The target is the mannose-6-phosphate isomerase type II C-terminal domain-containing protein.

Target sequence: MLIPDAWRKTPKHRSPWGYYQILTDMPDHRIRRIVVYPGQSLSYQRHFHRSEHWYVIQGYAAVIKNGIGYALSQGKAIDLPVECWHRISNQGKENLVFIEIQTGDNFSDNDIERAEDDYGRV

Starting minibinder sequence: MSEEDREKFERVVAALGAFLRFRREEMGASLAELSRAALNFVENNPDEIPEGYRDFFEYVVKNIEKFKTPEDLRRAAERYLEEKARQ

Structure prediction before any mutation:
């Protein structure tokens, strides 16, 4: 059984909703592969120093962007500008897998503002 | 009736349910605001709604008070699919 070395060695950052892997981390961009388990969602949040682009690899995404709902099938994408409120959730029965491209100059957790009532609460 | 279209329909219904739940629970939307949000969802996601299934979403918009949870929508979608299969 052969597992590609790069894929096997990429650390998973785990949470109850799923996990992510950092594929690229540079001063001006960061790229993540994000997996959201069935029925799970990330928090409704925004950033002041980065924008994001989400591209769906597998599954179906329910996205809220500035209070507006979007459905993204495989191969669809959405742009999330700086200060845009956004959330992604998986309403399906399989894993949701998407690529997140962050651009800007601050990708740390201190650039995250979450909505007052954390939607990610179960 | 294509299996691909049925699956696509079921998934977009689930996404609508999650969106309306968000508007109701997180934003305190009124029934009028929920009806408008449902209509806007349909308009914002044209590629995700299979041809011939739009009348279901028109029904949801006009009867928004009947859909208090994502499960209400899912059950209505199942009945819709059963009725559609008889045609």
């Amino acid at each position: 059984m052969l597992i590609p070395d790069a894929w096997r060695k990429t650390p998973k950052h785990r949470s109850p909703w799923g996990y992510y892997q950092i594929l690229t981390d540079m001063p001006d961009h960061r790229i993540r592969r994000i997996v959201v388990y069935p029925g799970q969602s990330l928090s409704y949040q925004r950033h002041f120093h980065r924008s994001e682009h989400w591209y769906v690899i597998q599954g179906y995404a329910a996205v809220i962007k500035n209070g507006i709902g979007y459905a993204l099938s495989q191969g669809k994408a959405i742009d999330l500008p700086v200060e845009c409120w956004h959330r992604i959730s998986n309403q399906g029965k399989e894993n949701l897998v998407f690529i997140e491209i962050q651009t800007g100059d601050n990708f740390s957790d201190n650039d995250i503002e979450r909505a007052e009532d954390d939607y990610g609460r179960v | 009736m294509s299996e691909e279209d049925r699956e696509k329909f079921e998934r977009v219904v689930a996404a609508l349910g999650a969106f309306l739940r968000f508007r109701r629970e997180e934003m305190g939307a009124s029934l009028a605001e929920l009806s408008r949000a449902a209509l806007n969802f349909v308009e914002n996601n044209p590629d995700e709604i299979p041809e011939g299934y739009r009348d279901f979403f028109e029904y949801v918009v006009k009867n928004i008070e009947k859909f208090k949870t994502p499960e209400d929508l899912r059950r209505a979608a199942e009945r819709y699919l059963e009725e559609k299969a008889r045609q």

Every structure and outcome here comes from computation, not from measurement at the bench.

In the binder's first helix, E26 sits near a like charge, the target's D117. Which is predicted to bind more strongly, the E26I mutant or the starting design?

The starting design, which remains the best design so far. Isoleucine only grazes the target's D118, and a hydrophobic side chain probably suits these acidic surroundings poorly.

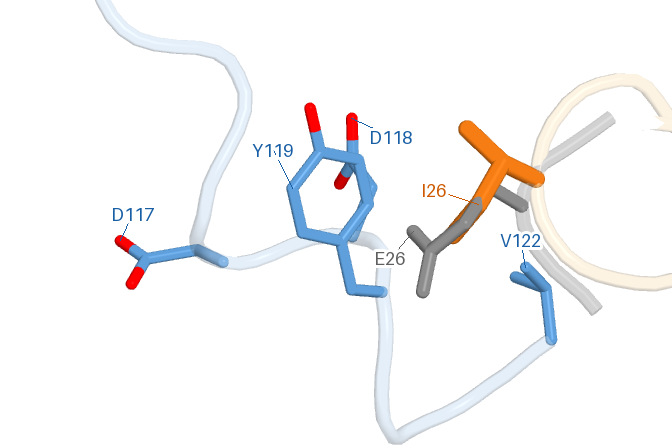
E26I near the target's D117, D118 and Y119, with the old side chain gray, the new one orange and target residues blue. Here and below, any dashes link polar atoms that lie close in one sampled model; a bond that most other predictions lack is treated as absent in the text.

E48, in a binder loop, rests on the target's A71 and hydrogen-bonds to its S73. Does E48D diminish predicted binding?

Yes, sharply, so it is dropped. Aspartate only brushes the target's Y60, A71 and S73. Its shorter side chain may hold a charge close to the surface without a partner to offset the cost.

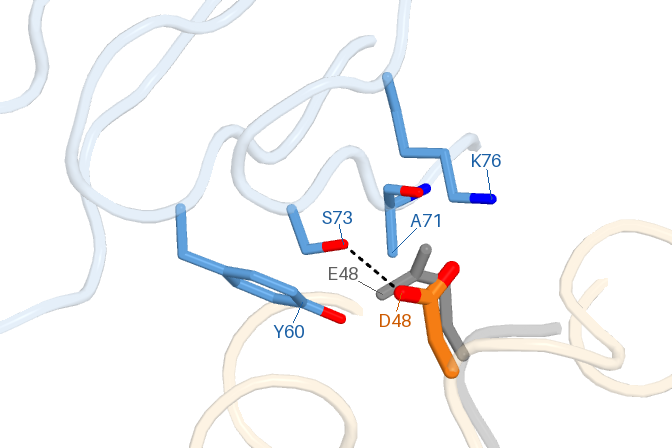
E48D beside the target's Y60, A71 and S73.

E48S replaces the same glutamate, which touches the target's A71 and S73. Does predicted binding go up, down or stay flat?

It stays about flat, and E48 is retained. Serine hydrogen-bonds to the target's A71 backbone. The binder's D47 loses its salt bridge to the target's K76, while the binder's R11 gains packing on target G92, and its A15 on target A62 and A71. These changes may cancel out.

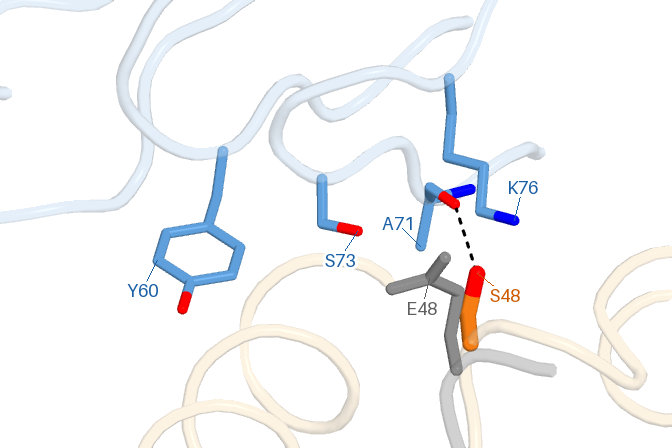
E48S beside the target's A71, S73 and K76.

F22, in the binder's first helix, lies against the target's Y44 and I64. Should we keep F22Y, cut it or be indifferent?

Cut it, as predicted binding worsens. Tyrosine keeps both contacts and adds the target's G67, but its hydroxyl finds no hydrogen bond and may be costly to bury.

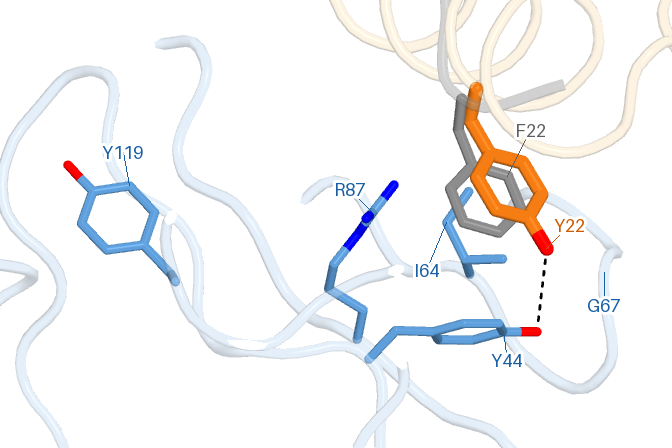
F22Y with the target's Y44, I64 and G67.

Next along that helix, R23 hydrogen-bonds to the backbone of the target's G67. How does R23M rank against the best design so far?

It is predicted to bind far more weakly and is discarded. Methionine barely reaches G67 and has no side-chain donor, so the lost hydrogen bond is the likely cause.

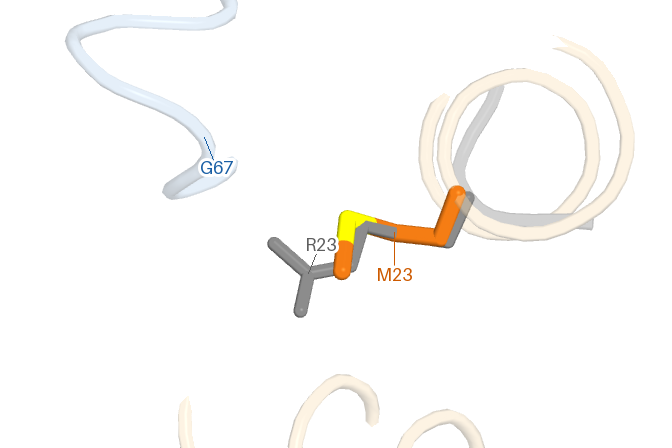
R23M beside the target's G67.

Back at the binder's E26, close to the target's D117, is modelled binding diminished by E26Q?

No, it is about the same, so E26 stays. Glutamine makes no lasting target contact. Removing the charge brings no gain, which suggests that the repulsion is minor and that E26I suffers from being hydrophobic or branched.

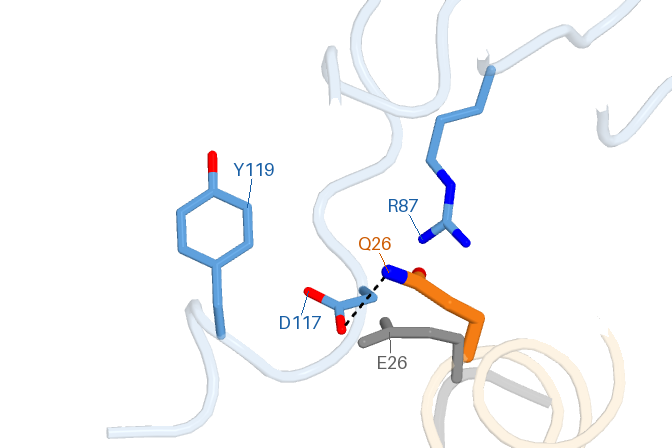
E26Q near the target's R87, D117 and Y119.

In the first helix, R11 lies against the target's Y60, and F22 against its Y44 and I64. Is predicted binding up, down or flat after R11V+F22L?

Far down, and neither mutation is kept. Valine still touches Y60, while leucine holds I64 but trades Y44 for the target's R87. Losing the aromatic ring may matter, although the pair cannot be separated.

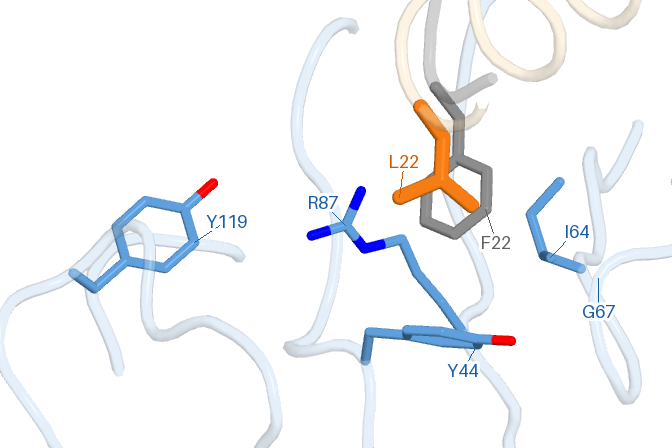
F22L with the target's Y44, I64 and R87.

The binder's R21, in the first helix, has no steady target contact. Its loop residue N45 packs against the target's Y70 and A71 and hydrogen-bonds to the backbone of G69 and A71. What is the call on R21M+N45Y?

Cut, because predicted binding falls steeply. The mutant has no reliably placed complex to inspect. Tyrosine could hardly reproduce the asparagine's hydrogen bonds, but R21M may contribute too.

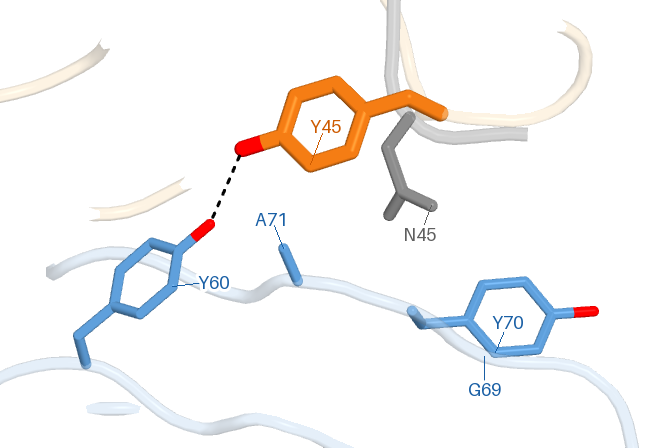
N45Y near the target's G69, Y70 and A71.

In the first helix, A18 touches the target's Q91, and F19 covers its I64, I68 and G69. Which should bind more strongly, A18S+F19Y or the best design so far?

Neither, as they look equivalent in the prediction, so the starting design stands. Serine adds a hydrogen bond to Q91, and tyrosine keeps the ring's packing while also touching the target's G67 and bonding to its backbone. The new bonds may only repay the cost of shedding water.

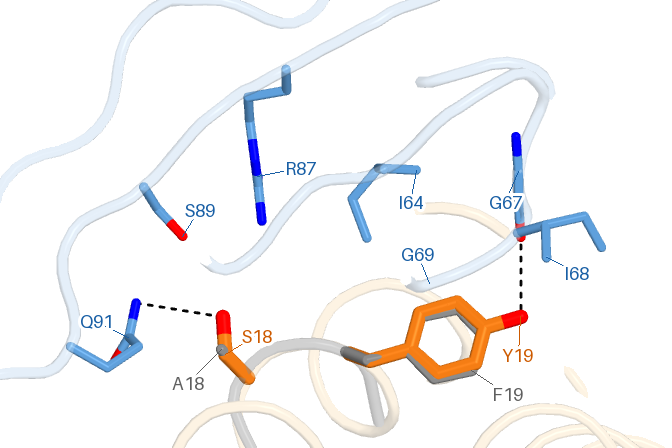
A18S+F19Y with the target's I64, G67, I68, G69 and Q91.

R11W+F22G alters the binder residues that meet the target's Y60 and its Y44 and I64, respectively. Is predicted binding diminished?

Yes, greatly, and both are dropped. The binder shifts: tryptophan spreads over the target's Y60, A61, A71 and L72, and the binder's E48 gains contacts with target L72 and the S73 backbone. Glycine only skims the target's Y119. It removes a ring and can destabilize a helix, though tryptophan's bulk could also be responsible.

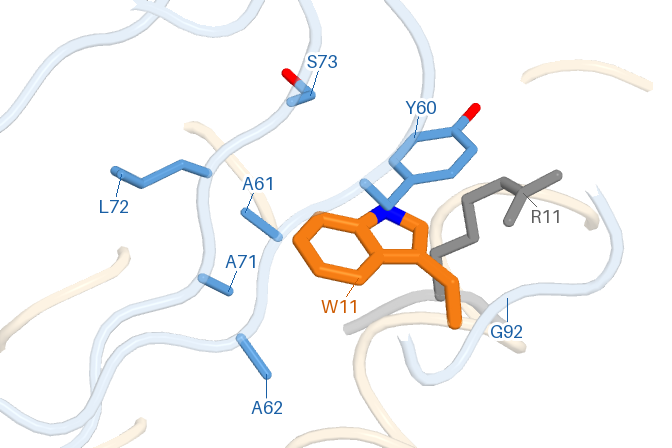
R11W with the target's Y60, A61, A71 and L72.

The binder's F19 covers the target's I64, I68 and G69, and its N45 bonds to the backbone of target G69 and A71. Where does predicted binding go after F19V+N45D?

A long way down, so neither is carried forward. No trustworthy binding arrangement emerges. Valine offers less packing surface and aspartate's side chain cannot donate a hydrogen bond, so either could be the cause.

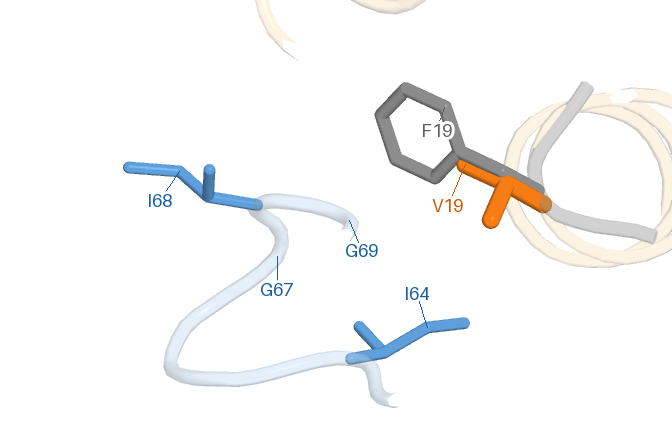
F19V near the target's I64, I68 and G69.

In the first helix, E25 makes no consistent target contact, and E26 is near the target's D117. Is E25M+E26I one to keep, cut or shrug at?

Cut it, since modelled binding worsens. Both new side chains just brush the target's D118. E26I is unfavorable alone, and methionine does not rescue it.

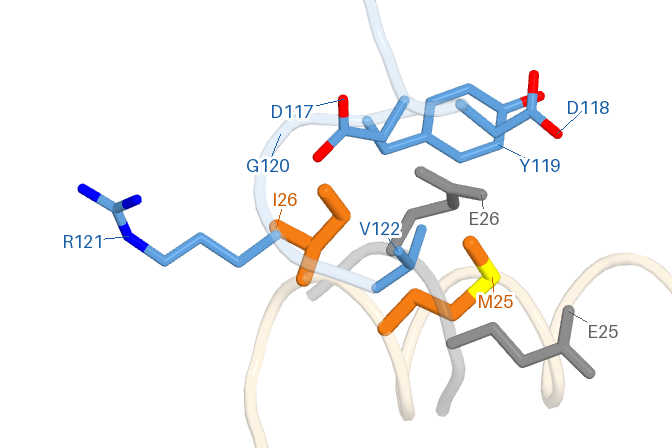
E25M+E26I near the target's D117, D118 and Y119.

R21W+N45V changes a binder residue without steady contacts and the asparagine that grips the target's G69 to A71 stretch. Does this mutant or the best design so far bind more strongly in the prediction?

The best design so far, by a wide margin, and it stays. Again the binder cannot be placed with confidence. Every mutant lacking N45 behaves this way, which points to its amide, although each carries a second mutation.

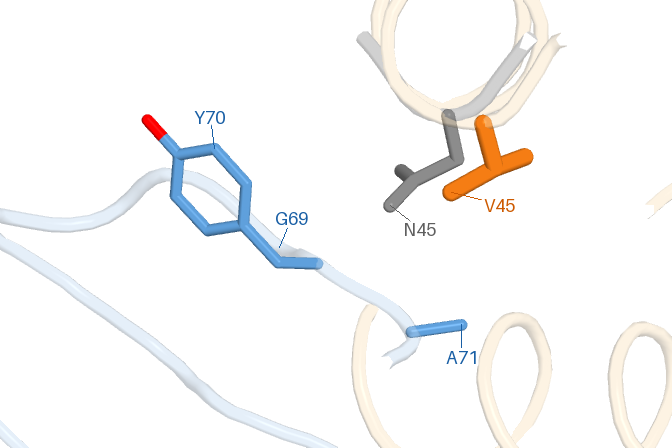
N45V near the target's G69, Y70 and A71.

F41, in the binder's second helix, sits against the target's G69. Does F41L weaken predicted binding?

Yes, severely, so F41 stays. Leucine still touches G69, and the binder's F22 gains contact with target R87, so the contacts do not explain the drop. Perhaps a flat ring covers glycine better or supports the binder's fold.

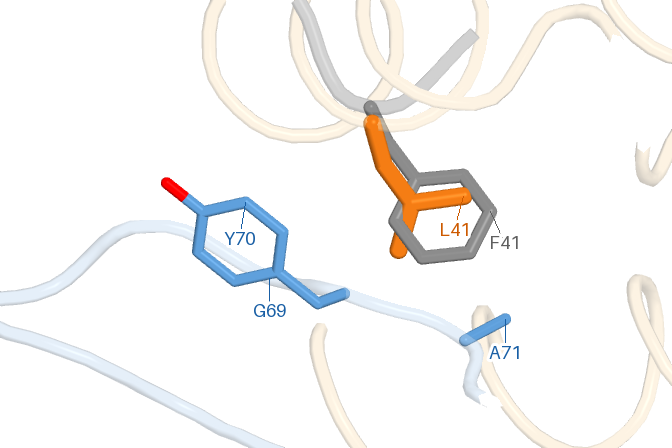
F41L with the target's G69, Y70 and A71.

The binder's A18 touches the target's Q91, and its F19 lies on target I64, I68 and G69. Is predicted binding up, down or flat after A18F+F19Y?

Up, and this mutant becomes the best design so far. F18 reaches the target's A62, I64 and S89 as well as Q91. Y19 keeps its packing and hydrogen-bonds to the target's G67 backbone. Since A18S+F19Y is flat, the broader packing of F18 probably makes the difference, but Y19 is never tested alone.

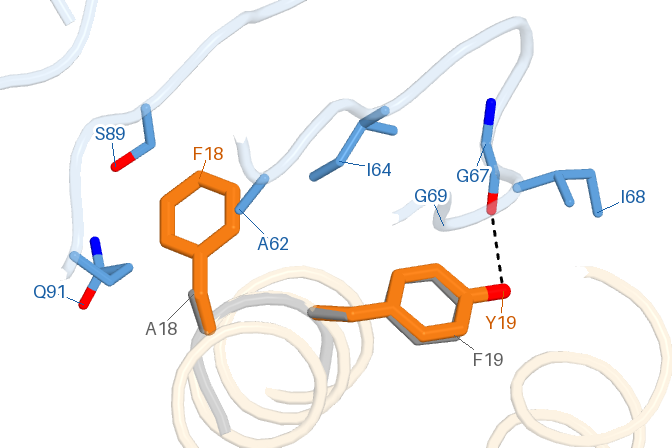
A18F+F19Y with the target's A62, I64, G67, S89 and Q91.

In this new design, F18 covers the target's A62, I64, S89 and Q91, while E48 meets its A71 and S73. What is the call on F18D+E48A?

Indifferent: predicted binding is about flat, so F18 and E48 stay. Aspartate forms a salt bridge with the target's R87 and hydrogen bonds with S89 and Q91, while alanine scarcely touches A71. The binder's R11 gains target G92, and its D47 loses the salt bridge to target K76. Polar bonds may be standing in for the ring's packing, though the two mutations could mask each other.

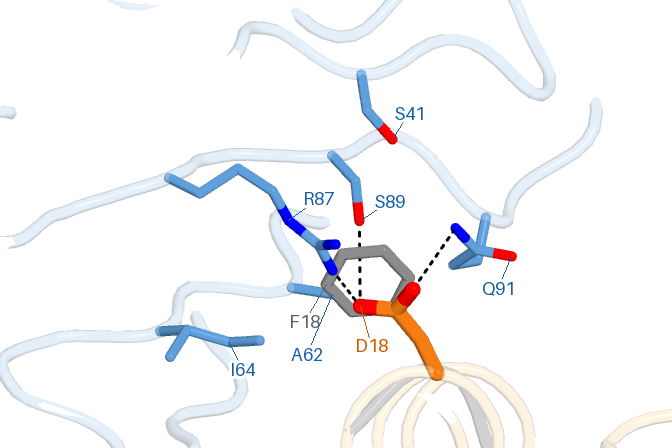
F18D with the target's R87, S89 and Q91.

The binder's R11, in the first helix, rests on the target's Y60. Which is expected to bind more strongly, R11N or the best design so far?

The mutant appears stronger, and R11N is kept. Asparagine still touches Y60, now joined there by the binder's E7 and K8, and the binder's F41 gains the target's Y70. A shorter side chain may let the helix settle closer. Valine is short too, but it is tested only alongside F22L.

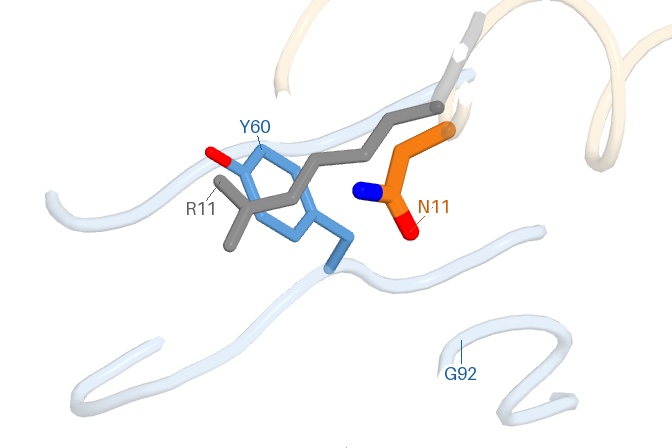
R11N beside the target's Y60 and G92.

The best design overall carries R11N+A18F+F19Y. It is predicted to bind far more strongly than the starting design, with a confidently modelled interface.

Final sequence: MSEEDREKFENVVAALGFYLRFRREEMGASLAELSRAALNFVENNPDEIPEGYRDFFEYVVKNIEKFKTPEDLRRAAERYLEEKARQ

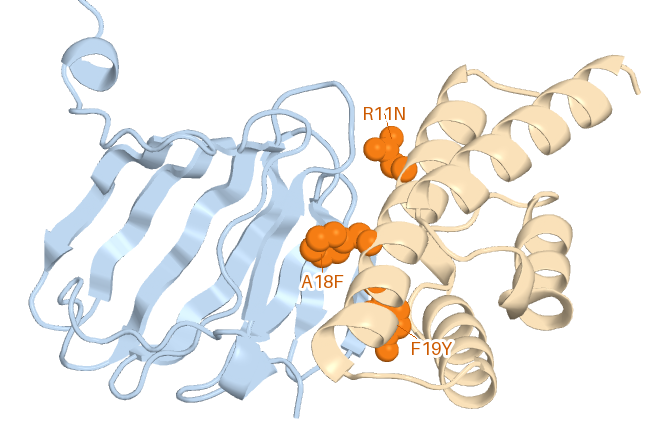
The final complex, with the target pale blue, the binder pale orange and the side chains that differ from the start as orange spheres.

For this target, the predictions favor aromatic rings around its I64 and G69, backed by hydrogen bonds to its backbone. In the binder, that means phenylalanine at 22 and 41, and phenylalanine or tyrosine at 19. Position 18 does well with phenylalanine, though aspartate facing the target's R87 may be an alternative. Binder R23 should stay to bond with target G67, and probably N45 to bond with target G69 and A71.

At the edges, the predictions prefer asparagine to arginine at binder position 11, against the target's Y60. They accept glutamate or serine at 48 and glutamate or glutamine at 26, and the salt bridge from binder D47 to target K76 appears dispensable. They argue against isoleucine at 26, aspartate at 48, tyrosine at 22, methionine at 23 and leucine at 41, and less directly against shrinking the rings at 19 and 22.